Design review of an antibody Fv against a bacterial helix-turn-helix protein

An aspartate on a helix marks this site on the target, a bacterial helix-turn-helix domain-containing protein. Nearby loops carry a mix of charged and aliphatic side chains.

Target sequence: MQTQRDPDYYDRLIDEKEAASYLCYSVRALQNWRVRGGGPLFIKVSGRSVRYTRRDLQQWIADKRVANTGAALS

Starting Fv: VH: QVQLQESGPGLVKPSQTLSLTCSFSGFSLSTDKVGVGWIRQPSGKGLEWLAYIFWDDTKNYNPSLKSRLTISKDTSKNQVSLKITSVTAADTAVYFCARGGSLRFRYWGQGTLVTVSS VL: DIQMTQSTSSLSASVGDRVTITCRASQRLGNALAWYQQKPGKAVKLLIYYASILQSGVPSRFSGSGSGTDYTLTISSLQQEDFATYFCQQYKNFLLTFGQGTKLEIK

Folding the sequences together gives this model.
Amino acid sequence: MQTQRDPDYYDRLIDEKEAASYLCYSVRALQNWRVRGGGPLFIKVSGRSVRYTRRDLQQWIADKRVANTGAALS
Amino acid sequence: QVQLQESGPGLVKPSQTLSLTCSFSGFSLSTDKVGVGWIRQPSGKGLEWLAYIFWDDTKNYNPSLKSRLTISKDTSKNQVSLKITSVTAADTAVYFCARGGSLRFRYWGQGTLVTVSS
Amino acid sequence: DIQMTQSTSSLSASVGDRVTITCRASQRLGNALAWYQQKPGKAVKLLIYYASILQSGVPSRFSGSGSGTDYTLTISSLQQEDFATYFCQQYKNFLLTFGQGTKLEIK
């Protein structure tokens, strides 16, 4: 119906530039995490291209929160 | 509203190239930053993913079929095409195109039957 | 390569029954799992995504559950229109794979 309310917003594949913007990190930070580990989950779509989903980015943020923020995030 | 429609030749002889076109409306690959995939189903069998093309022309293919597959798009016509070379009876199936934007497919065409027969 | 297995190829049930269809993955999916309904002559319909989220417009008698490698689709009270084939699909990686399907036949 309306494209402004994308029902796939959280599961739509986004590129690393959009993922970095969503997280307020640099693209370089995402690239470093892909090499070292500890970053958000990503999907390889070709030999040099990756994609993310906002659902995985949100889950990664939630997994990094310390206990004093509690379990209010989902 | 999102709609997709497959079109194809119906009948193809072995060793020829099968060409399929997915025409869609209600979205734009570039504006909506989504992609279109091709899935097929031989009679009485399961679904097999073939290929996916993104708005930025990034392409991904099922590795078991990659050497015979070519996916392409024409953004101005809202079309995605799939070619399968060197077809055999094993390529007889109903062929679907579907829009995901994600790697699951919310919107499907109704499918088009392609028969490979001498 | 993630293989998806639906061990039951066909299943018979009566209207009103609770029906469970299972799907097993060869690797953990992190809930990147969808369920589809296919009826002859009709477009395939997405029922469930992210293992348990009901697609809008799908009747509430459909539900999904499971985690890790084991997932289920449940129809809480089978209706006449639910006669169809049901497929699971993993989307954890970009070699998208489907289960073989479970054909639901109404007695």

All structures and binding outcomes here are computed, and none is measured. Numbering runs sequentially along each chain and follows no antibody scheme. Each mutant is built on and compared with the parent, meaning the best design at that point.

Mutant 1. Heavy-chain Ser102, which rests against target Asp11, changes to Gly. Computationally, the mutant binds comparably to the parent, which stays. Gly102 only grazes target Asp11, Arg12 and Leu13, while light-chain Tyr49 and Phe94 pick up contacts with target Asp11 and Ile43, respectively. The serine side chain seems dispensable here.

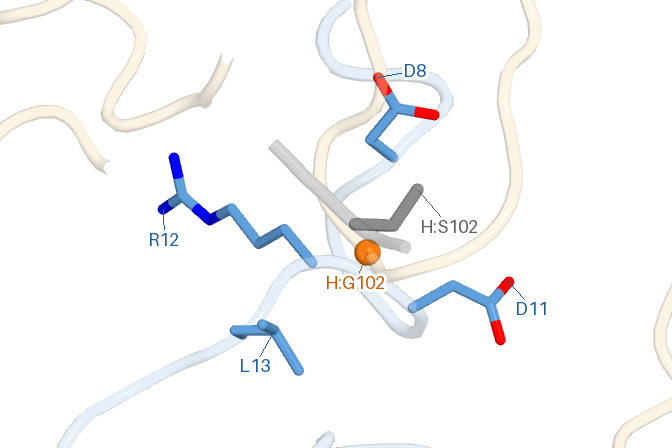
Heavy-chain Ser102 to Gly, with the old side chain gray, the new residue orange, and target Asp8, Asp11, Arg12 and Leu13 blue. Here and below, any dashes link polar atoms that lie close in one sampled model; the text follows the consensus of the predictions, so the two can differ.

Mutant 2. The substitutions are heavy-chain Lys33 to Ser and Gly100 to Arg. The lysine brushes target Arg12, and the glycine has no stable target contact. The predicted outcome against the parent is a loss, and both are dropped. The mutant cannot be placed reliably on the target, so contacts offer no explanation.

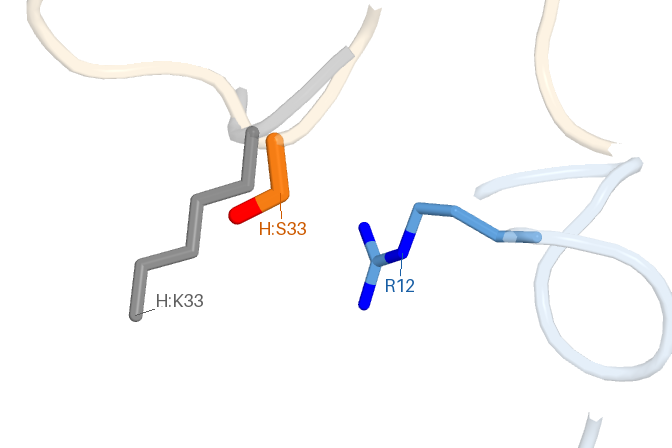
Heavy-chain Lys33 to Ser, overlaid on the parent's pose beside target Arg12.

Mutant 3. Heavy-chain Asn60 changes to Ser and Gly101 to Lys. Asn60 touches target Val45 and hydrogen-bonds to its backbone, while Gly101 shares a backbone hydrogen bond with target Leu13. The pair yields a predicted equivalent of the parent and is not kept. Both bonds survive, but heavy-chain positions 58 and 60 stop packing against Val45. Lys101 lies against target Asp8 and Arg12, where repulsion from the arginine may offset the added contact.

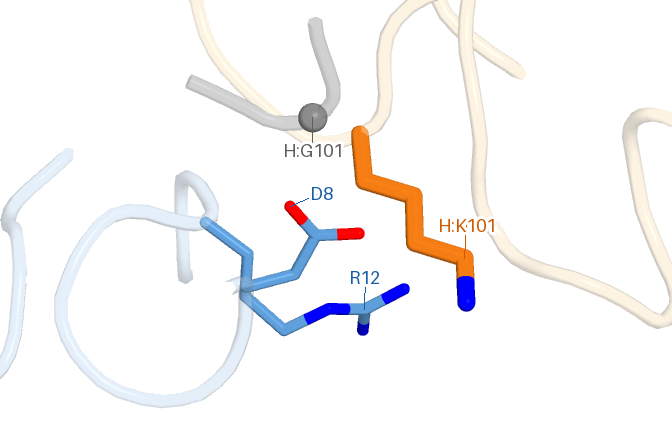
Heavy-chain Gly101 to Lys, with target Asp8 and Arg12.

Mutant 4. Heavy-chain Ser102, against target Asp11, changes to Thr, and light-chain Ile53, at the edge of target Arg55, to Leu. In the model this mutant binds much like the parent, which is retained. Thr102 reaches target Asp8, Asp11 and Arg12, while Leu53 still only skims Arg55. These conservative substitutions appear tolerated, with no evident return on the wider contact.

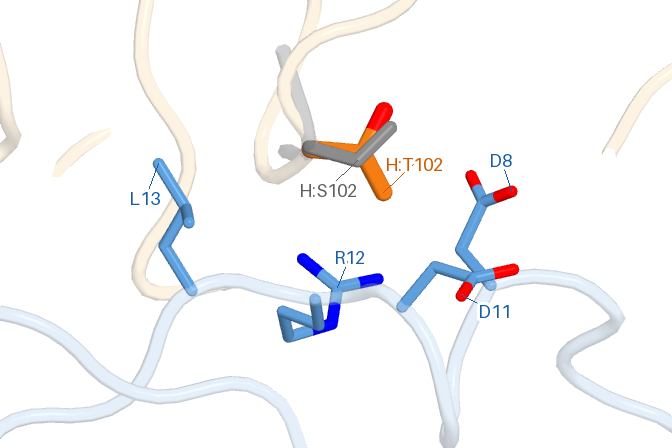
Heavy-chain Ser102 to Thr, with target Asp8, Asp11, Arg12 and Leu13.

Mutant 5. Heavy-chain Lys33, in glancing contact with target Arg12, changes to Tyr. Relative to the parent, the computed outcome is a loss, and the lysine stays. No dependable pose emerges to show why. An aromatic ring may fit this part of CDR-H1 less well than a flexible lysine.

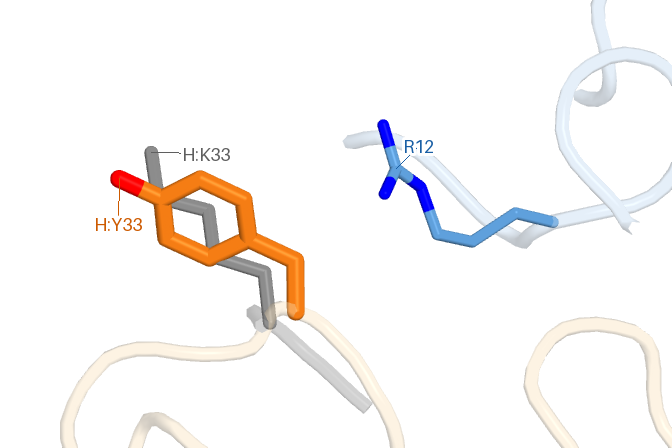
Heavy-chain Lys33 to Tyr, overlaid on the parent's pose beside target Arg12.

Mutant 6. Heavy-chain Arg104 in CDR-H3 changes to Tyr. The arginine forms salt bridges with target Asp8 and Asp11 and leans on the latter. The substitution is predicted to yield a far tighter binder, which becomes the parent. Tyr104 lies against Asp11 and hydrogen-bonds to it. Further hydrogen bonds join the heavy-chain Lys33 backbone to target Arg12, and heavy-chain Ser102 and Arg106 to the target backbone at Asp11 and Pro7, respectively. Heavy-chain Phe54 leaves target Val45 and Arg51. A neutral side chain costs less to remove from water and may let the loop seat better, outweighing the lost salt bridges.

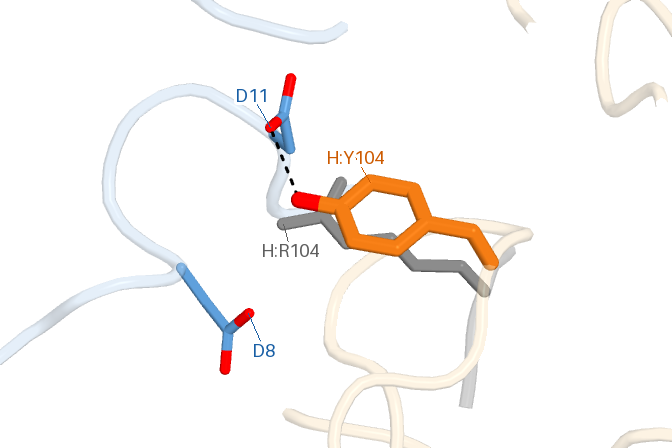
Heavy-chain Arg104 to Tyr, with target Asp8 and Asp11.

Mutant 7. Light-chain Gly30 in CDR-L1, which has no consistent target contact, changes to Tyr. Computationally, the mutant binds more favorably than the parent and replaces it. Tyr30 settles against target Leu41. The ring probably extends the interface over a hydrophobic side chain that glycine cannot reach.

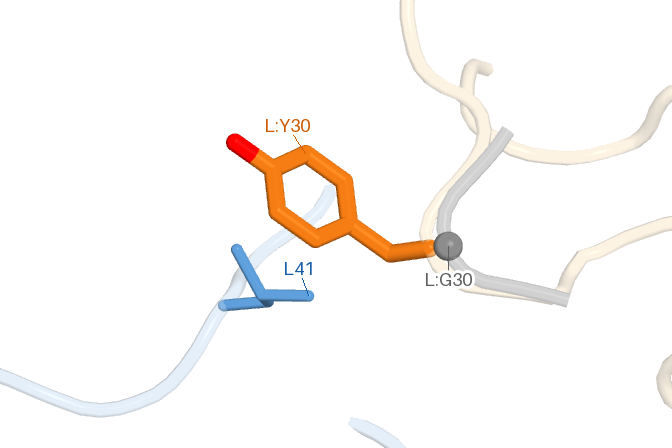
Light-chain Gly30 to Tyr, with target Leu41.

Mutant 8. The substitutions are heavy-chain Lys33 to Tyr and light-chain Tyr50 to Arg. The Lys33 backbone hydrogen-bonds to target Arg12, and Tyr50 lies against target Arg55. The predicted outcome is a large loss, so the parent stands. Tyr33 packs against Arg12, but the backbone bonds to that residue from heavy-chain positions 32 and 33 disappear. Arg50 forms salt bridges with target Asp11 and Asp56 while pressing on the like-charged Arg55. Lost bonds and repulsion could both contribute, and Tyr33 alone is already unfavorable in mutant 5.

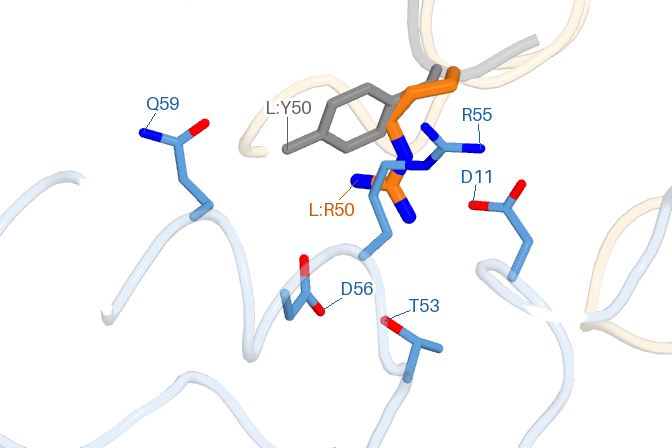
Light-chain Tyr50 to Arg, with target Asp11, Thr53, Arg55, Asp56 and Gln59.

Mutant 9. Heavy-chain Leu103, seated against target Leu13 and Ile43, changes to Phe. This is predicted to yield a far looser binder than the parent and is discarded. Phe103 touches the same residues, but light-chain Phe94 loses target Val45. The larger ring may wedge the neighboring surfaces apart.

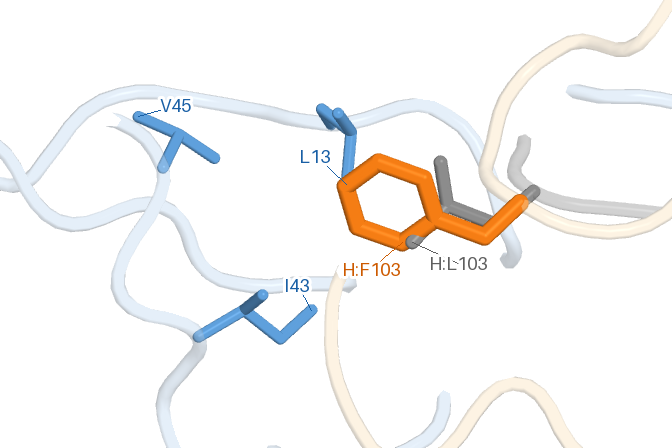
Heavy-chain Leu103 to Phe, with target Leu13, Ile43 and Val45.

Mutant 10. Heavy-chain Ser102 changes to Gly and light-chain Phe94 to Arg. Ser102 touches target Asp11 and hydrogen-bonds to its backbone, and Phe94 rests on target Val45. In the model the mutant binds better than the parent, and both substitutions carry forward. Gly102 makes little contact and Arg94 stays on Val45. Heavy-chain Thr58 gains packing against that valine, and heavy-chain Asn60 a hydrogen bond to its backbone. A better fit around Val45 may explain the gain. Gly102 alone is neutral in mutant 1, but that parent differs, so the credit belongs to the pair.

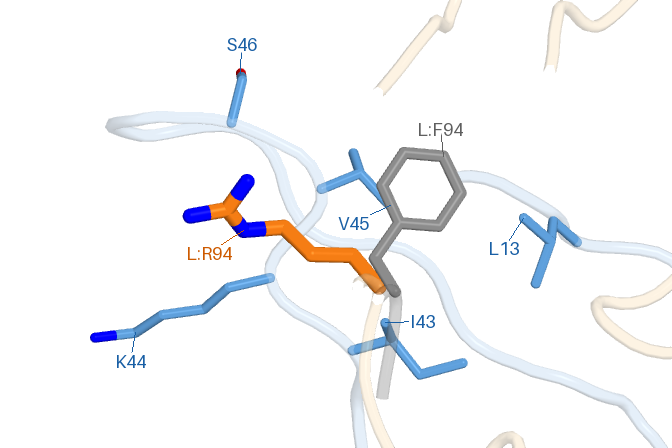
Light-chain Phe94 to Arg, with target Leu13, Ile43, Lys44, Val45 and Ser46.

Mutant 11. Heavy-chain Leu103, still against target Leu13 and Ile43, changes to Ile. With the parent as the comparison, the computed outcome is a loss, and leucine stays. Ile103 holds Leu13 but not Ile43, and heavy-chain Asn60 loses its bond to the target Val45 backbone. The isomers are equal in size, so shape is the likely cause: isoleucine branches closer to the backbone.

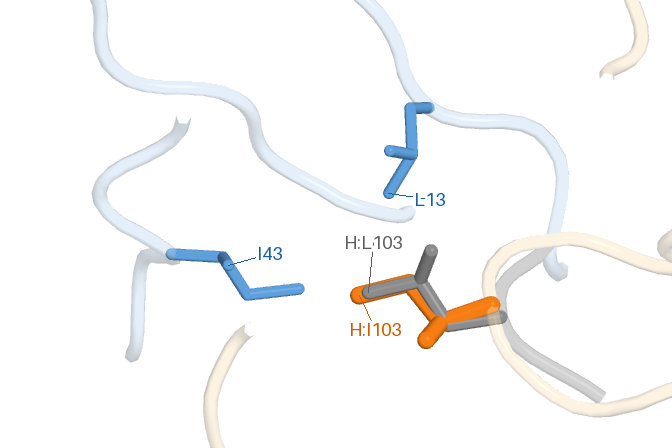
Heavy-chain Leu103 to Ile, with target Leu13 and Ile43.

Mutant 12. The substitutions are heavy-chain Arg106 to Lys and light-chain Tyr50 to Met. Arg106 touches target Pro7, hydrogen-bonds to its backbone and forms a salt bridge with target Asp8, while Tyr50 covers target Arg55. Together they yield a far looser predicted binder than the parent, and neither is kept. The pose is too uncertain to interpret. Lysine lacks arginine's broad hydrogen-bonding group and methionine lacks a ring, and either difference could matter.

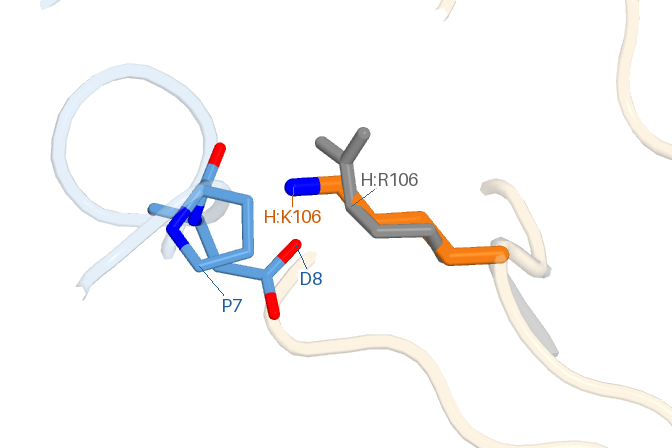
Heavy-chain Arg106 to Lys, overlaid on the parent's pose beside target Pro7 and Asp8.

Mutant 13. Heavy-chain Tyr104, which touches and hydrogen-bonds to target Asp11, changes to Ile. Computed binding is comparable to that of the parent, which keeps its tyrosine. Ile104 contacts Asp11 without the bond. That aspartate gains a salt bridge from heavy-chain Arg106 and packing from light-chain Tyr49, while heavy-chain Leu103 loses target Ile43. This suggests that uncharged bulk matters more at position 104 than the hydroxyl, although the new contacts may compensate.

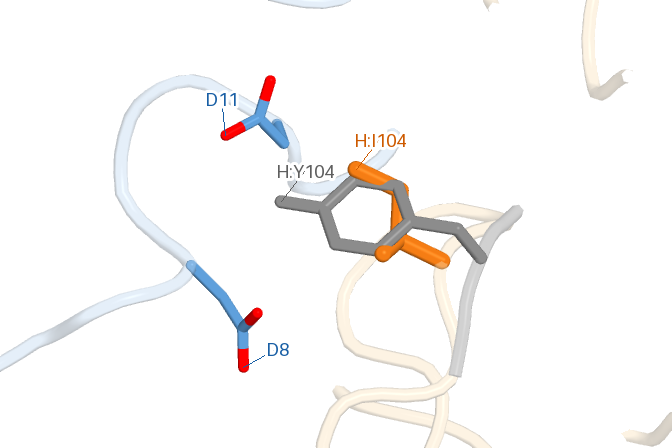
Heavy-chain Tyr104 to Ile, with target Asp8 and Asp11.

Mutant 14. Heavy-chain Gly102, which grazes target Asp11 and Arg12, changes to Tyr, and light-chain Tyr50, against target Arg55, to Ser. The predicted outcome is a large loss, leaving the parent in place. The model settles on no trustworthy pose. Crowding at position 102 and removal of the ring at position 50 are both plausible causes and cannot be separated.

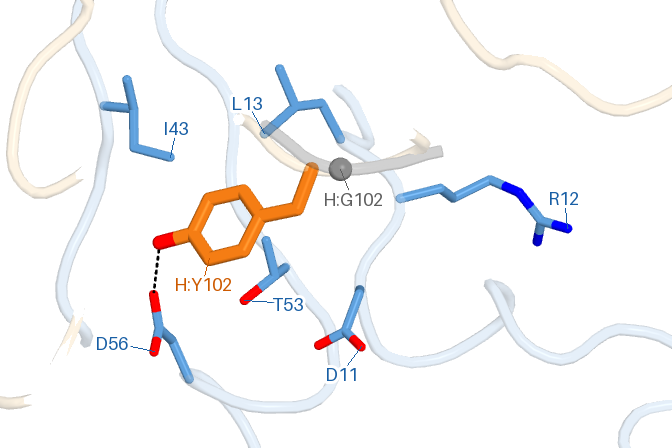
Heavy-chain Gly102 to Tyr, with target Asp11, Arg12, Leu13, Ile43, Thr53 and Asp56.

Mutant 15. Light-chain Tyr49, a framework residue in faint contact with target Asp11 and Arg55, changes to Glu. The substitution is predicted to yield a far looser binder than the parent and is dropped. Glu49 forms a salt bridge with Arg55 but brings its negative charge close to Asp11. Repulsion, perhaps with the loss of the ring's structural support, seems to outweigh the bridge.

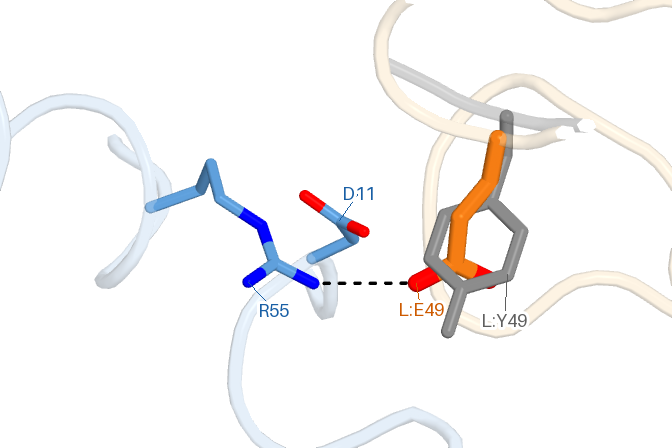
Light-chain Tyr49 to Glu, with target Asp11 and Arg55.

Mutant 16. Light-chain Arg94, resting on target Val45, changes to Glu. Computationally, the mutant binds about as well as the parent, which stays. Glu94 lies against target Lys44 instead, and heavy-chain Asn60 loses its bond to the Val45 backbone. Tolerance of the reversal suggests that position 94 does not depend on a positive charge.

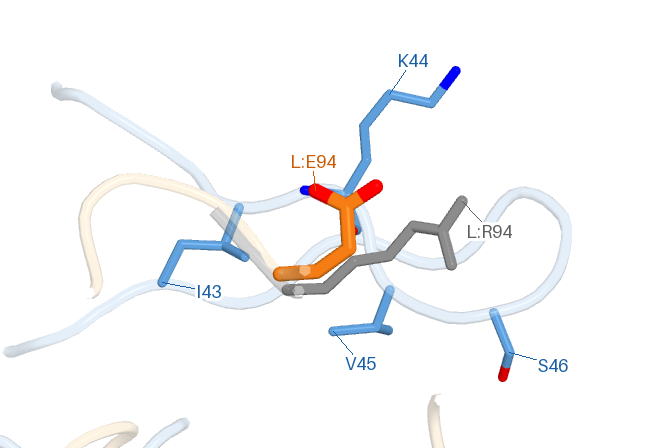
Light-chain Arg94 to Glu, with target Ile43, Lys44, Val45 and Ser46.

The best design overall is mutant 10, which carries heavy-chain Ser102 to Gly and Arg104 to Tyr with light-chain Gly30 to Tyr and Phe94 to Arg. It is predicted to bind far better than the starting Fv, and its interface is modelled with confidence.

Final Fv: VH: QVQLQESGPGLVKPSQTLSLTCSFSGFSLSTDKVGVGWIRQPSGKGLEWLAYIFWDDTKNYNPSLKSRLTISKDTSKNQVSLKITSVTAADTAVYFCARGGGLYFRYWGQGTLVTVSS VL: DIQMTQSTSSLSASVGDRVTITCRASQRLYNALAWYQQKPGKAVKLLIYYASILQSGVPSRFSGSGSGTDYTLTISSLQQEDFATYFCQQYKNRLLTFGQGTKLEIK

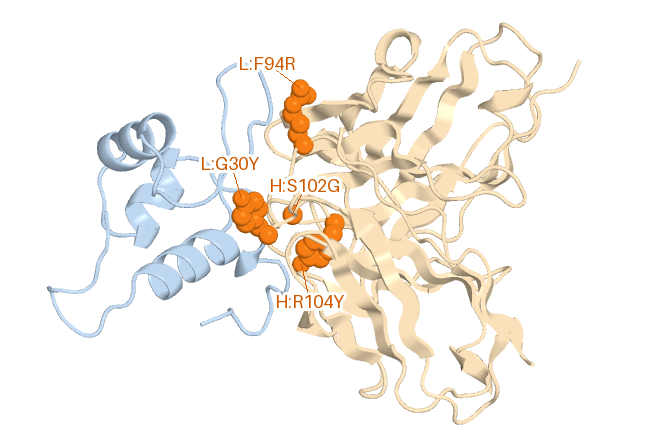
The whole final complex, with the target pale blue, the binder pale orange and the side chains that differ from the start as orange spheres.

The predictions favor a CDR-H3 with leucine at heavy-chain 103, fitted against target Leu13 and Ile43, and a sizeable uncharged residue, Tyr or Ile, at heavy-chain 104 over target Asp11. Small residues suit heavy-chain 102. In the final model, polar contacts surround this center: heavy-chain Arg99 and Arg106 pair with target Asp8, heavy-chain Asp56 pairs with target Arg51, and the CDR-H1 backbone holds target Arg12. Their individual contributions are not isolated.

On the light chain, the predictions favor Tyr30 against target Leu41 and accept either Arg or Glu at position 94. Light-chain Tyr50 looks worth keeping against target Arg55, although every loss involving it includes a second substitution. The predictions argue against Phe or Ile at heavy-chain 103, Arg at heavy-chain 104, Tyr at heavy-chain 33 and Glu at light-chain 49. With opposite charges so close together on this target, a salt bridge alone is a poor guide to predicted affinity.